Interviewer: The target is the restriction system protein Mrr-like N-terminal domain-containing protein, possibly just one domain: MSHGGEVERYMKDPGLLVELCRKVIERLDTGSENGETAAMEAQLREIARTIDKLDKQGVPVPDALRAEKTRLAAALGVSAEATQMLNHLADELEELLKELKDRIGRTPEAAPTKKPRTKRSKSPKTDKAILRILIIEALRHLGGSAPKNDVLKYMEEKLLGKLLPGDLEWREATNDHAWQNNACWERNAMKNDGILKADSTRGIWELSEGHR

The starting minibinder is: SDRELLVAFLLALLKILTEIFAERQHEYFARLFEEYKDNPEAIDDIQEEQFESSERYFRSIESFLRSMGISEEEIKRIMEELKDLFNEVLDRLQ

In silico complex, binder last:
């Protein structure tokens, strides 16, 4: 009923707080797009079945079919590992919550623990608003629709000599330069904002009709 | 307030989850990038898969926050903070 009742309810019944954490854990575990994963598994099974049948008949397997099998296997491996990681983290969070429940039920909290912090300087990076403007300019120049690499190439030419040290850092985590990865995140935000089309073919970036 | 405390607790949990997700994703994809380093088309595909995996993760968190009754304005703020954290972790994984 009142907003003040939610926290008091959890403090009166710590089991509700544990249940909340279980629901968080379950949602993160099932957030793997159950329908998409099942569809990819079904596709992989059908492709593998088809390849096996062709091999048994002595028919050459098309290169494209082998490539698709490899792509699907890689995508499923990522999904399975992410799910296992989320399940492990869910178990750890459950343990933390049990400890928190005990502390809420026992004593007033001690003074906050201060840890020394190492302040880390970040190398400067191009503002995402600038990347957004350049994505729009690139797409307008390229006819409103273009492959990602063509958009990035155009942006790189426009940014020649203007890229900041942080933009130029090679990112092992994403196997590209930091500015390129930041441009991909900005493109994703622009899809959510309606500036770019949300339903483009994979690898194609497109301006929405009203922004051409 | 009690609602602010709940949101702060959820945010702390989600930050921990996001750091672990970033670290595990990097470990997995670093192997794939090394394995396929001589195949540019495979590298492009792997990069798309990695980005889509990240997008799925954040979409799941967004759905969870909605199911908890968090307002769209608060969800937007939380998601921006988590995505910033995610990118900061990736910057550290050199």
């Amino acid at each position: 009923m009142s907003h003040g009742g939610e926290v008091e309810r959890y403090m009166k019944d710590p089991g509700l707080l544990v249940e909340l954490c279980r629901k968080v854990i379950e949602r993160l575990d099932t957030g793997s797009e159950n329908g998409e994963t099942a569809a990819m598994e079904a596709q992989l099974r059908e492709i593998a079945r088809t390849i096996d049948k062709l091999d048994k008949q002595g028919v050459p397997v098309p290169d494209a079919l082998r490539a698709e099998k490899t792509r699907l296997a890689a995508a499923l491996g990522v999904s399975a590992e992410a799910t296992q990681m989320l399940n492990h983290l869910a178990d750890e969070l459950e343990e933390l919550l049990k400890e928190l429940k005990d502390r809420i039920g026992r004593t007033p909290e001690a003074a906050p623990t201060k840890k020394p912090r190492t302040k880390r300087s970040k190398s400067p990076k191009t503002d995402k608003a600038i990347l957004r403007i350049l994505i729009i300019e690139a797409l307008r120049h390229l006819g409103g629709s273009a492959p990602k690499n063509d958009v990035l190439k155009y942006m790189e030419e426009k940014l020649l000599g203007k890229l900041l040290p942080g933009d130029l850092e090679w990112r092992e985590a994403t196997n590209d330069h930091a500015w390129q990865n930041n441009a991909c995140w900005e493109r994703n935000a622009m899809k959510n904002d309606g500036i770019l089309k949300a339903d483009s073919t994979r690898g194609i970036w497109e301006l929405s009709e009203g922004h051409r | 307030s009690d609602r602010e405390l709940l949101v702060a607790f959820l945010l702390a949990l989600l930050k921990i989850l996001t750091e672990i997700f970033a670290e595990r994703q990097h470990e997995y994809f670093a192997r794939l990038f090394e394995e396929y380093k001589d195949n540019p088309e495979a590298i492009d595909d792997i990069q798309e898969e990695q980005f889509e995996s990240s997008e799925r993760y954040f979409r799941s968190i967004e759905s969870f926050l909605r199911s908890m009754g968090i307002s769209e304005e608060e969800i937007k703020r939380i998601m921006e903070e988590l995505k910033d954290l995610f990118n900061e972790v990736l910057d550290r994984l050199q």

Designer: Every structure and every shift in binding here is a computed prediction, unconfirmed by measurement.

Interviewer: With E55S, does the binder attach better?

Designer: Yes, far better, by prediction. In the binder's second helix, E55 lies against target N188 and forms a salt bridge with target K191. Serine gives up both and only grazes target W185, so a charge may be unwelcome beside that aromatic ring, though the binder also repositions. This becomes the current lead.

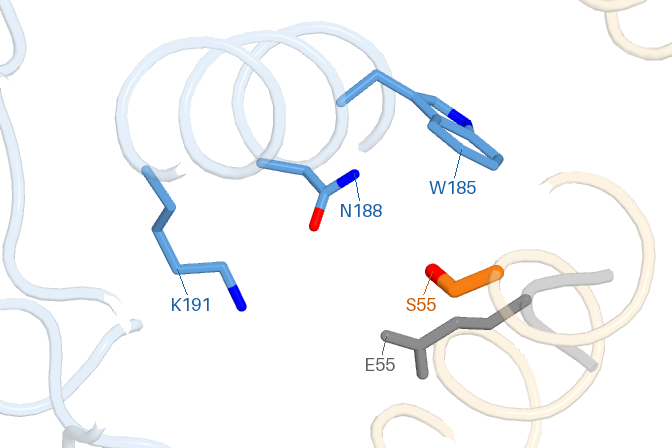
E55S near target W185, N188 and K191, with the old side chain gray, the new one orange and target residues blue. Here and below, any dashes link polar atoms that lie close in one sampled model; only those that persist from model to model count as bonds in the text.

Interviewer: Do E19S, H26Y and E81I together mature affinity?

Designer: No, predicted affinity erodes. Tyrosine preserves the histidine's hydrogen bond to target E172 and contact with target A173, while binder positions 19 and 81 have no steady partners. The first helix loses hydrophobic contacts with target L17 and L89, but I can't blame any single change.

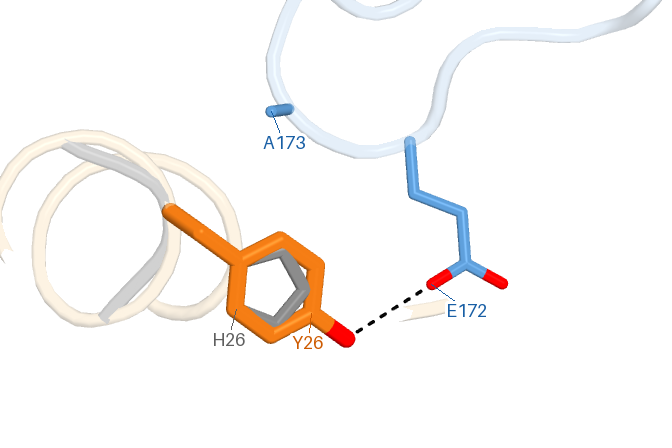
H26Y with target E172 and A173.

Interviewer: Does N87E reduce the binder's hold?

Designer: Yes, the modelled hold is greatly reduced. In the third helix, N87 rests against target R171 and hydrogen-bonds to it. Glutamate pairs with target K128 instead, and binder H26 loses target E172 and A173. A neutral amide seems better suited here.

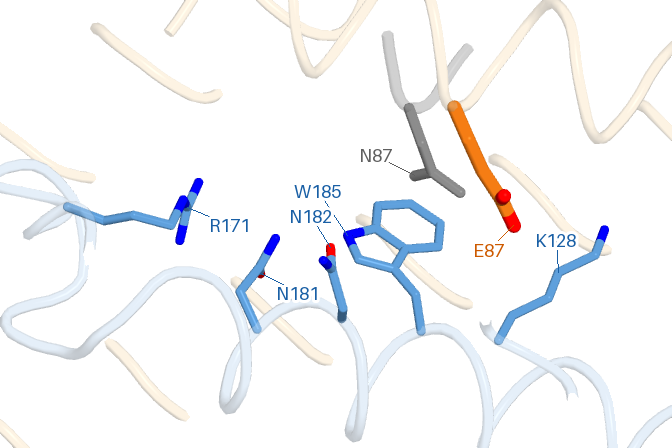
N87E among target K128, R171, N181, N182 and W185.

Interviewer: Is attachment better with L13V, L17Q and F64K?

Designer: No, it is predicted to be far poorer. Binder L13, L17 and F64 cover hydrophobic target residues: L93, L89, and L20 with V24, respectively. Valine moves to target L17 and C21, glutamine meets target P14, and lysine brushes target E19. Smaller or more polar side chains probably cover that surface badly.

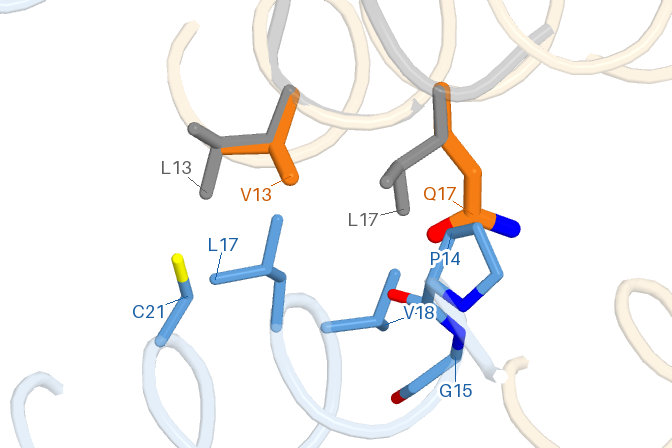
L13V and L17Q near target P14, L17 and C21.

Interviewer: Would R3D, R24Y and E35V count as affinity-maturing?

Designer: No, computed affinity drops sharply. In the first helix, R3 touches target V7, R24 lies along target M85, and E35 hydrogen-bonds to target T70. None of the replacements finds a steady partner, which may loosen that helix.

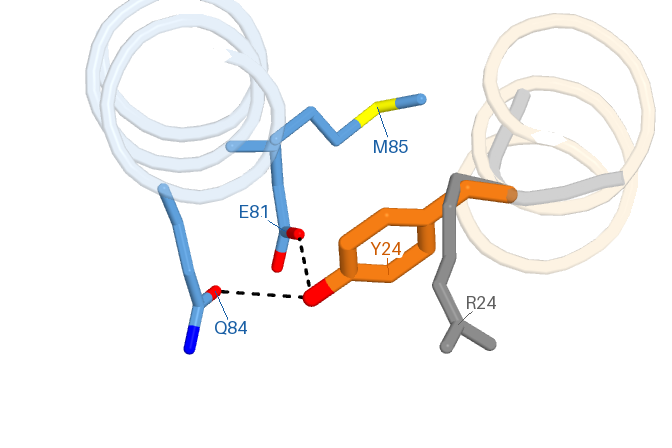
R24Y with target E81, Q84 and M85.

Interviewer: Does D91V weaken the hold?

Designer: No, the predicted hold is about the same, and the current lead stays. Binder D91 forms salt bridges with target K125 and R171 but sits near the negative target E169. Valine simply leans on R171, so losing the repulsion may offset losing the attraction.

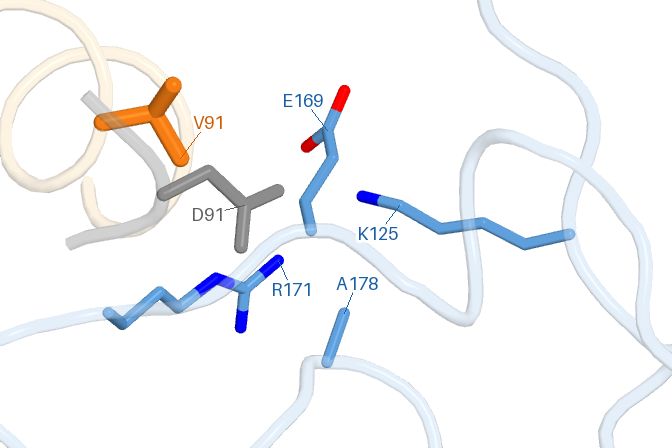
D91V with target K125, E169, R171 and A178.

Interviewer: Does E81I alone improve attachment?

Designer: No, modelled attachment is much worse. Neither residue makes steady target contact from this third-helix position. Binder H26 and D45 lose hydrogen bonds to target E172 and R202, but nothing local explains why.

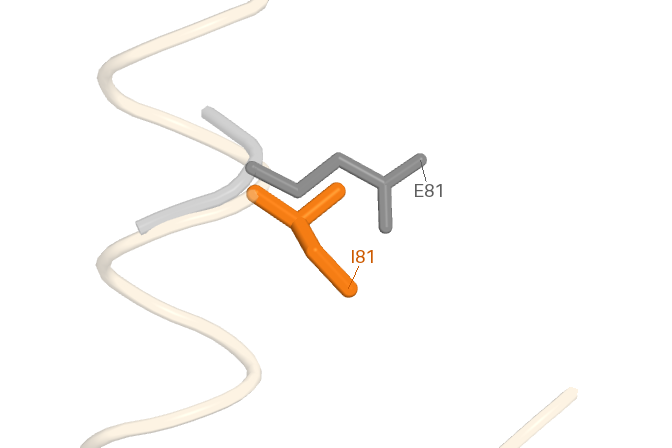
E81I, with no target residue close enough to draw.

Interviewer: Do L5M, E48D and F64I mature affinity?

Designer: No, expected affinity falls steeply. Aspartate keeps the salt bridge to target K148 but loses contact with target R202, perhaps because it is shorter. Isoleucine leaves target L20 and V24, and methionine loses a faint touch on target M11. Their effects can't be separated.

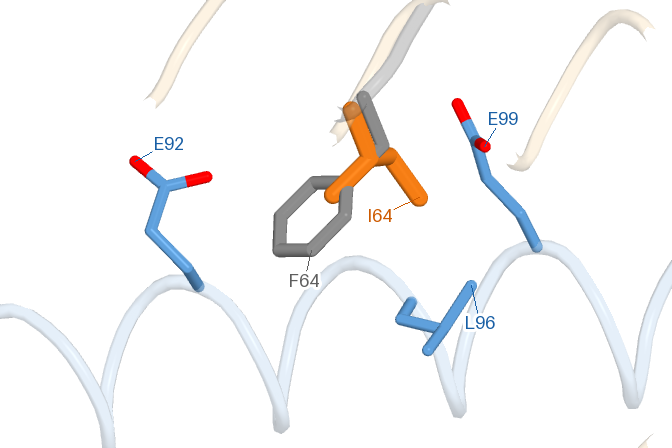
F64I with target E92, L96 and E99.

Interviewer: Do Y28F, Q50L and E88R loosen the hold?

Designer: Yes, the predicted hold is far weaker, and the binder can't be placed reliably, so the new contacts are unknown. Phenylalanine lacks the hydroxyl for Y28's hydrogen bond to the target R71 backbone. Leucine replaces a polar residue against target T174, and arginine reverses the charge that pairs with target K122. Any could contribute.

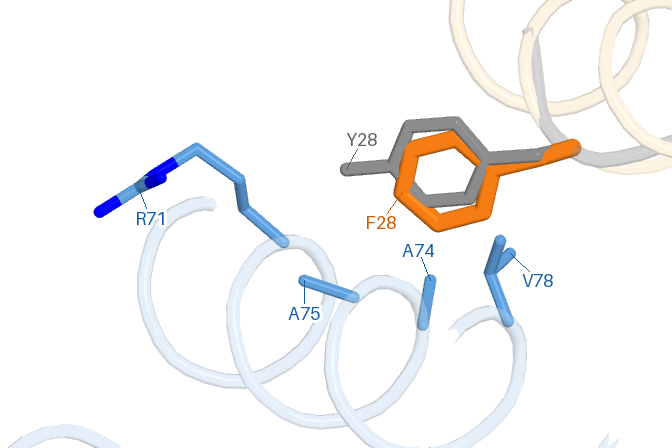
Y28F laid onto the earlier pose, with target R71, A74, A75 and V78.

Interviewer: With Y28L, E35S and D45W, does it attach better?

Designer: No, far less well in the model. Leucine loses the tyrosine's contacts with target R71, A74 and V78, and serine loses target T70. Tryptophan keeps a backbone hydrogen bond to target R202 and lies against it too, which apparently doesn't compensate.

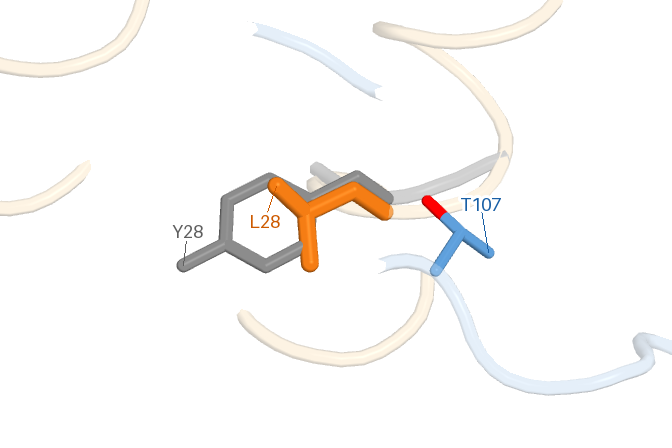
Y28L with target T107.

Interviewer: Is E27K affinity-maturing?

Designer: No, predicted affinity erodes heavily. Binder E27 sits near target E81, so lysine might seem attractive, but it finds no steady partner. The first helix slips off target V7, L17 and L93, which the local chemistry doesn't explain.

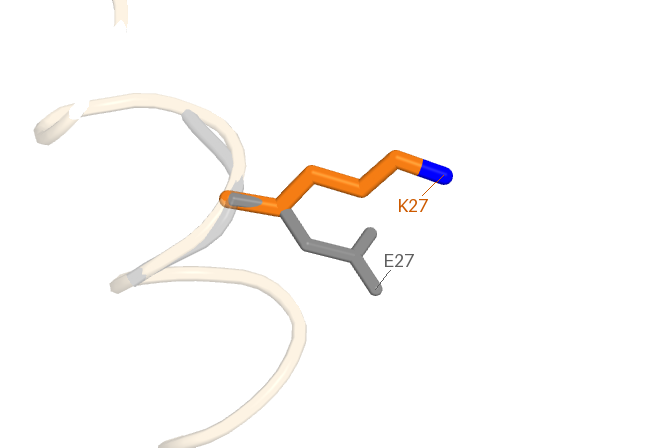
E27K, with no target residue close enough to draw.

Interviewer: Do I20V, I43A and S55L reduce the hold?

Designer: No, the computed hold becomes firmer, and all three enter the current lead. Leucine nestles against target W185 and N188, where serine only grazes the tryptophan. Valine loses target M85 and L89, and position 43 still just brushes target N175. Leucine plausibly helps by adding contact without restoring a charge, though it isn't isolated.

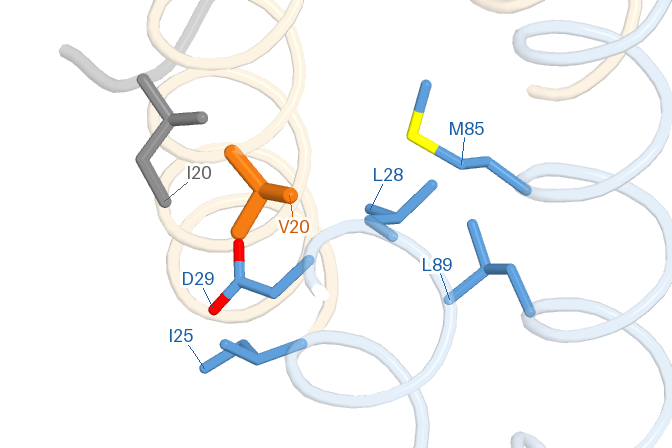
I20V with target I25, L28, D29, M85 and L89.

Interviewer: On this lead, does N87E improve attachment?

Designer: No, predicted attachment is far worse. The asparagine's hydrogen bond to target R171 becomes a salt bridge, and glutamate adds hydrogen bonds to target N181 and W185. Those gains may not repay the cost of stripping water from a charged group.

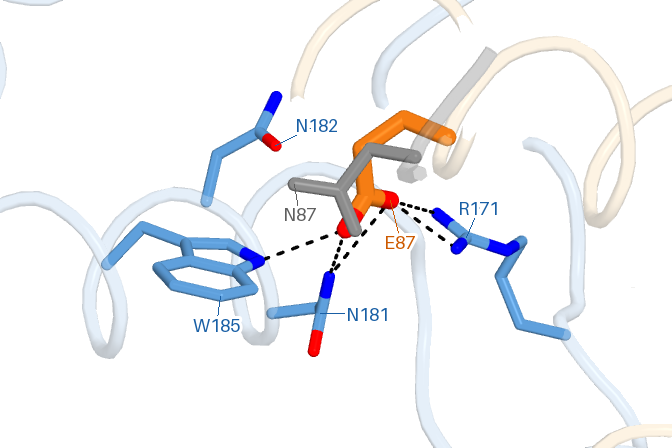
N87E with target R171, N181, N182 and W185.

Interviewer: Do E27K, K83I and E88D mature affinity?

Designer: Yes, modelled affinity rises, and this becomes the current lead. Isoleucine replaces lysine against target W185, offering the ring an uncharged neighbor. Aspartate pairs with target K122, whereas E88 has no steady partner in the preceding lead. K27 remains unpartnered and fares badly alone on an earlier lead, so I suspect the other changes help, without proof for either.

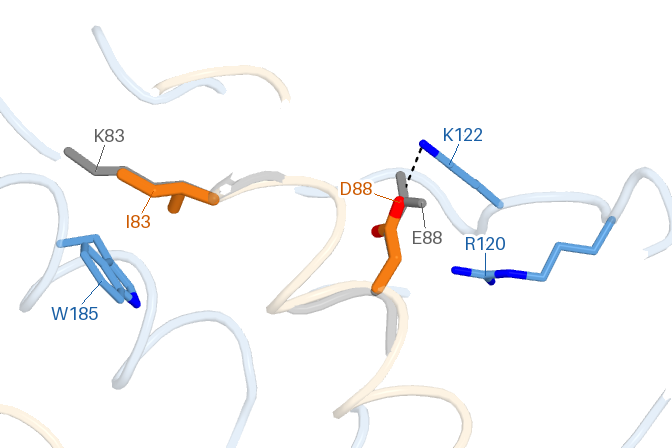
E88D and K83I with target R120, K122 and W185.

Interviewer: Do E48D, S54K and R77K weaken the hold?

Designer: Yes, severely, by prediction, and the binder adopts a different pose. Aspartate again keeps target K148 but loses target R202. K54 puts a long, charged side chain in serine's place against target W185, while position 77 has no steady contact either way. Either of the first two could be responsible.

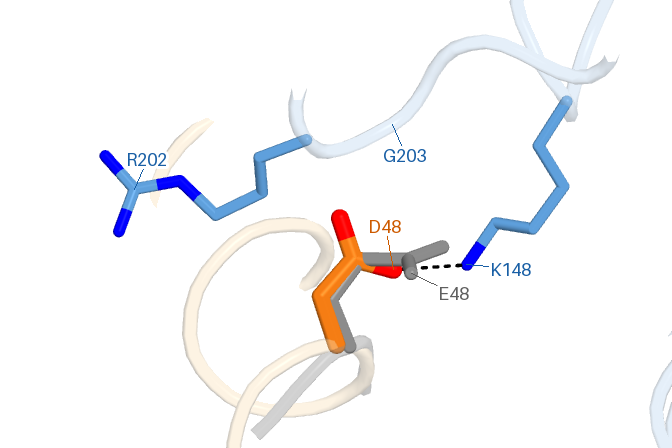
E48D with target K148, R202 and G203.

Interviewer: With I83 and D88 present, does N87E attach better?

Designer: No, it is expected to attach far less well. Here N87 merely rests against target R171. Glutamate forms a salt bridge there and hydrogen-bonds to target N181 and W185, again suggesting that the charge costs more than it earns.

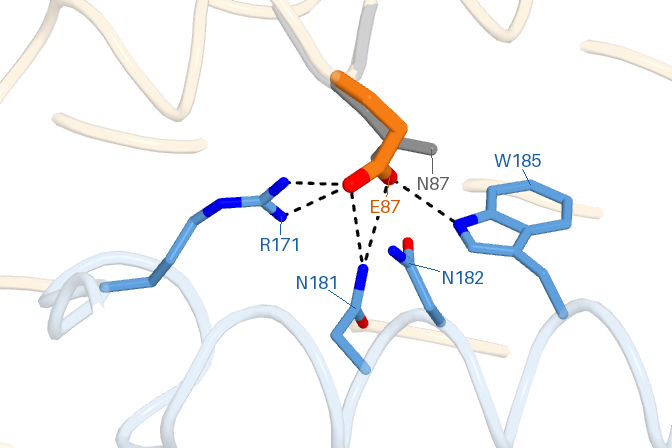
N87E beside target R171, N181, N182 and W185.

Interviewer: Does combining K15L, E81I and N87E mature affinity?

Designer: No, predicted affinity falls a long way. Binder positions 15 and 81 have no steady partners, while E87 again engages target R171, N181 and W185. The result fits the earlier designs carrying E81I or N87E alone, and reveals little about K15L.

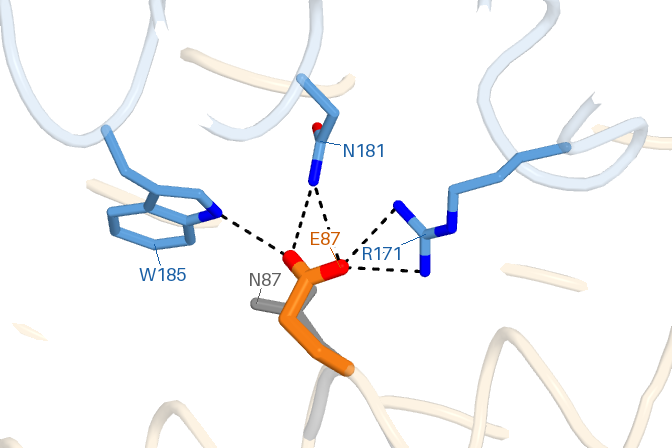
N87E with target R171, N181 and W185.

Interviewer: Does E19S alone reduce the hold?

Designer: No, the modelled hold is essentially unaffected, and the current lead stays. Neither side chain makes steady target contact, which may explain the tolerance.

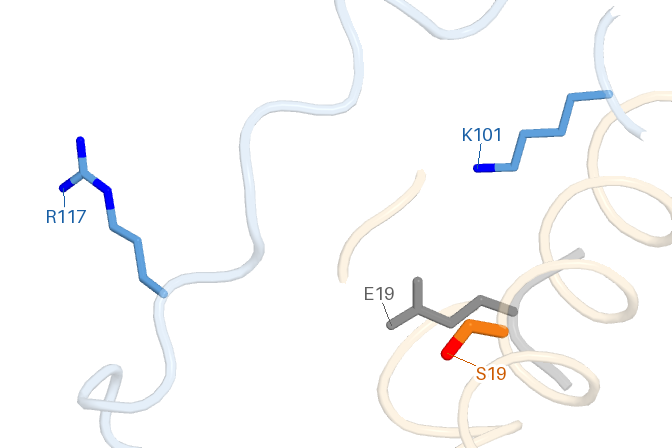
E19S with target K101 and R117.

Interviewer: Which design is best overall?

Designer: The one carrying I20V, E27K, I43A, E55L, K83I and E88D. It is predicted to bind far better than the start, with a confidently modelled interface: SDRELLVAFLLALLKILTEVFAERQHKYFARLFEEYKDNPEAADDIQEEQFESSLRYFRSIESFLRSMGISEEEIKRIMEELIDLFNDVLDRLQ

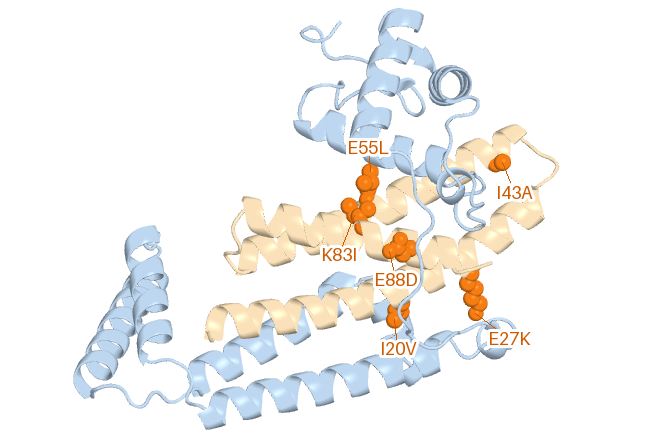
The final complex, with the target pale blue, the binder pale orange and side chains that differ from the start as orange spheres.

Interviewer: What does this target want from a binder?

Designer: The predictions favor uncharged, mostly hydrophobic side chains around target W185, supplied by binder F51, S54, L55, F58, I83 and F86. The target loop from E172 to N175 is met by binder H26, F29, A30, F33 and L90, with Q47 hydrogen-bonding to its backbone. Binder L13 covers target L93.

They also favor acidic partners for the target's lysines: binder E48 for K148, D84 for K128 and D88 for K122. Binder D91 pairs with target K125 and R171, though valine does about as well. Position 87 does better with neutral asparagine, even when glutamate makes extra bonds.

The changes to avoid are N87E, E81I and a return to glutamate at 55. E48D and replacements for binder Y28 or F64 also look risky, although that evidence comes only from combined changes.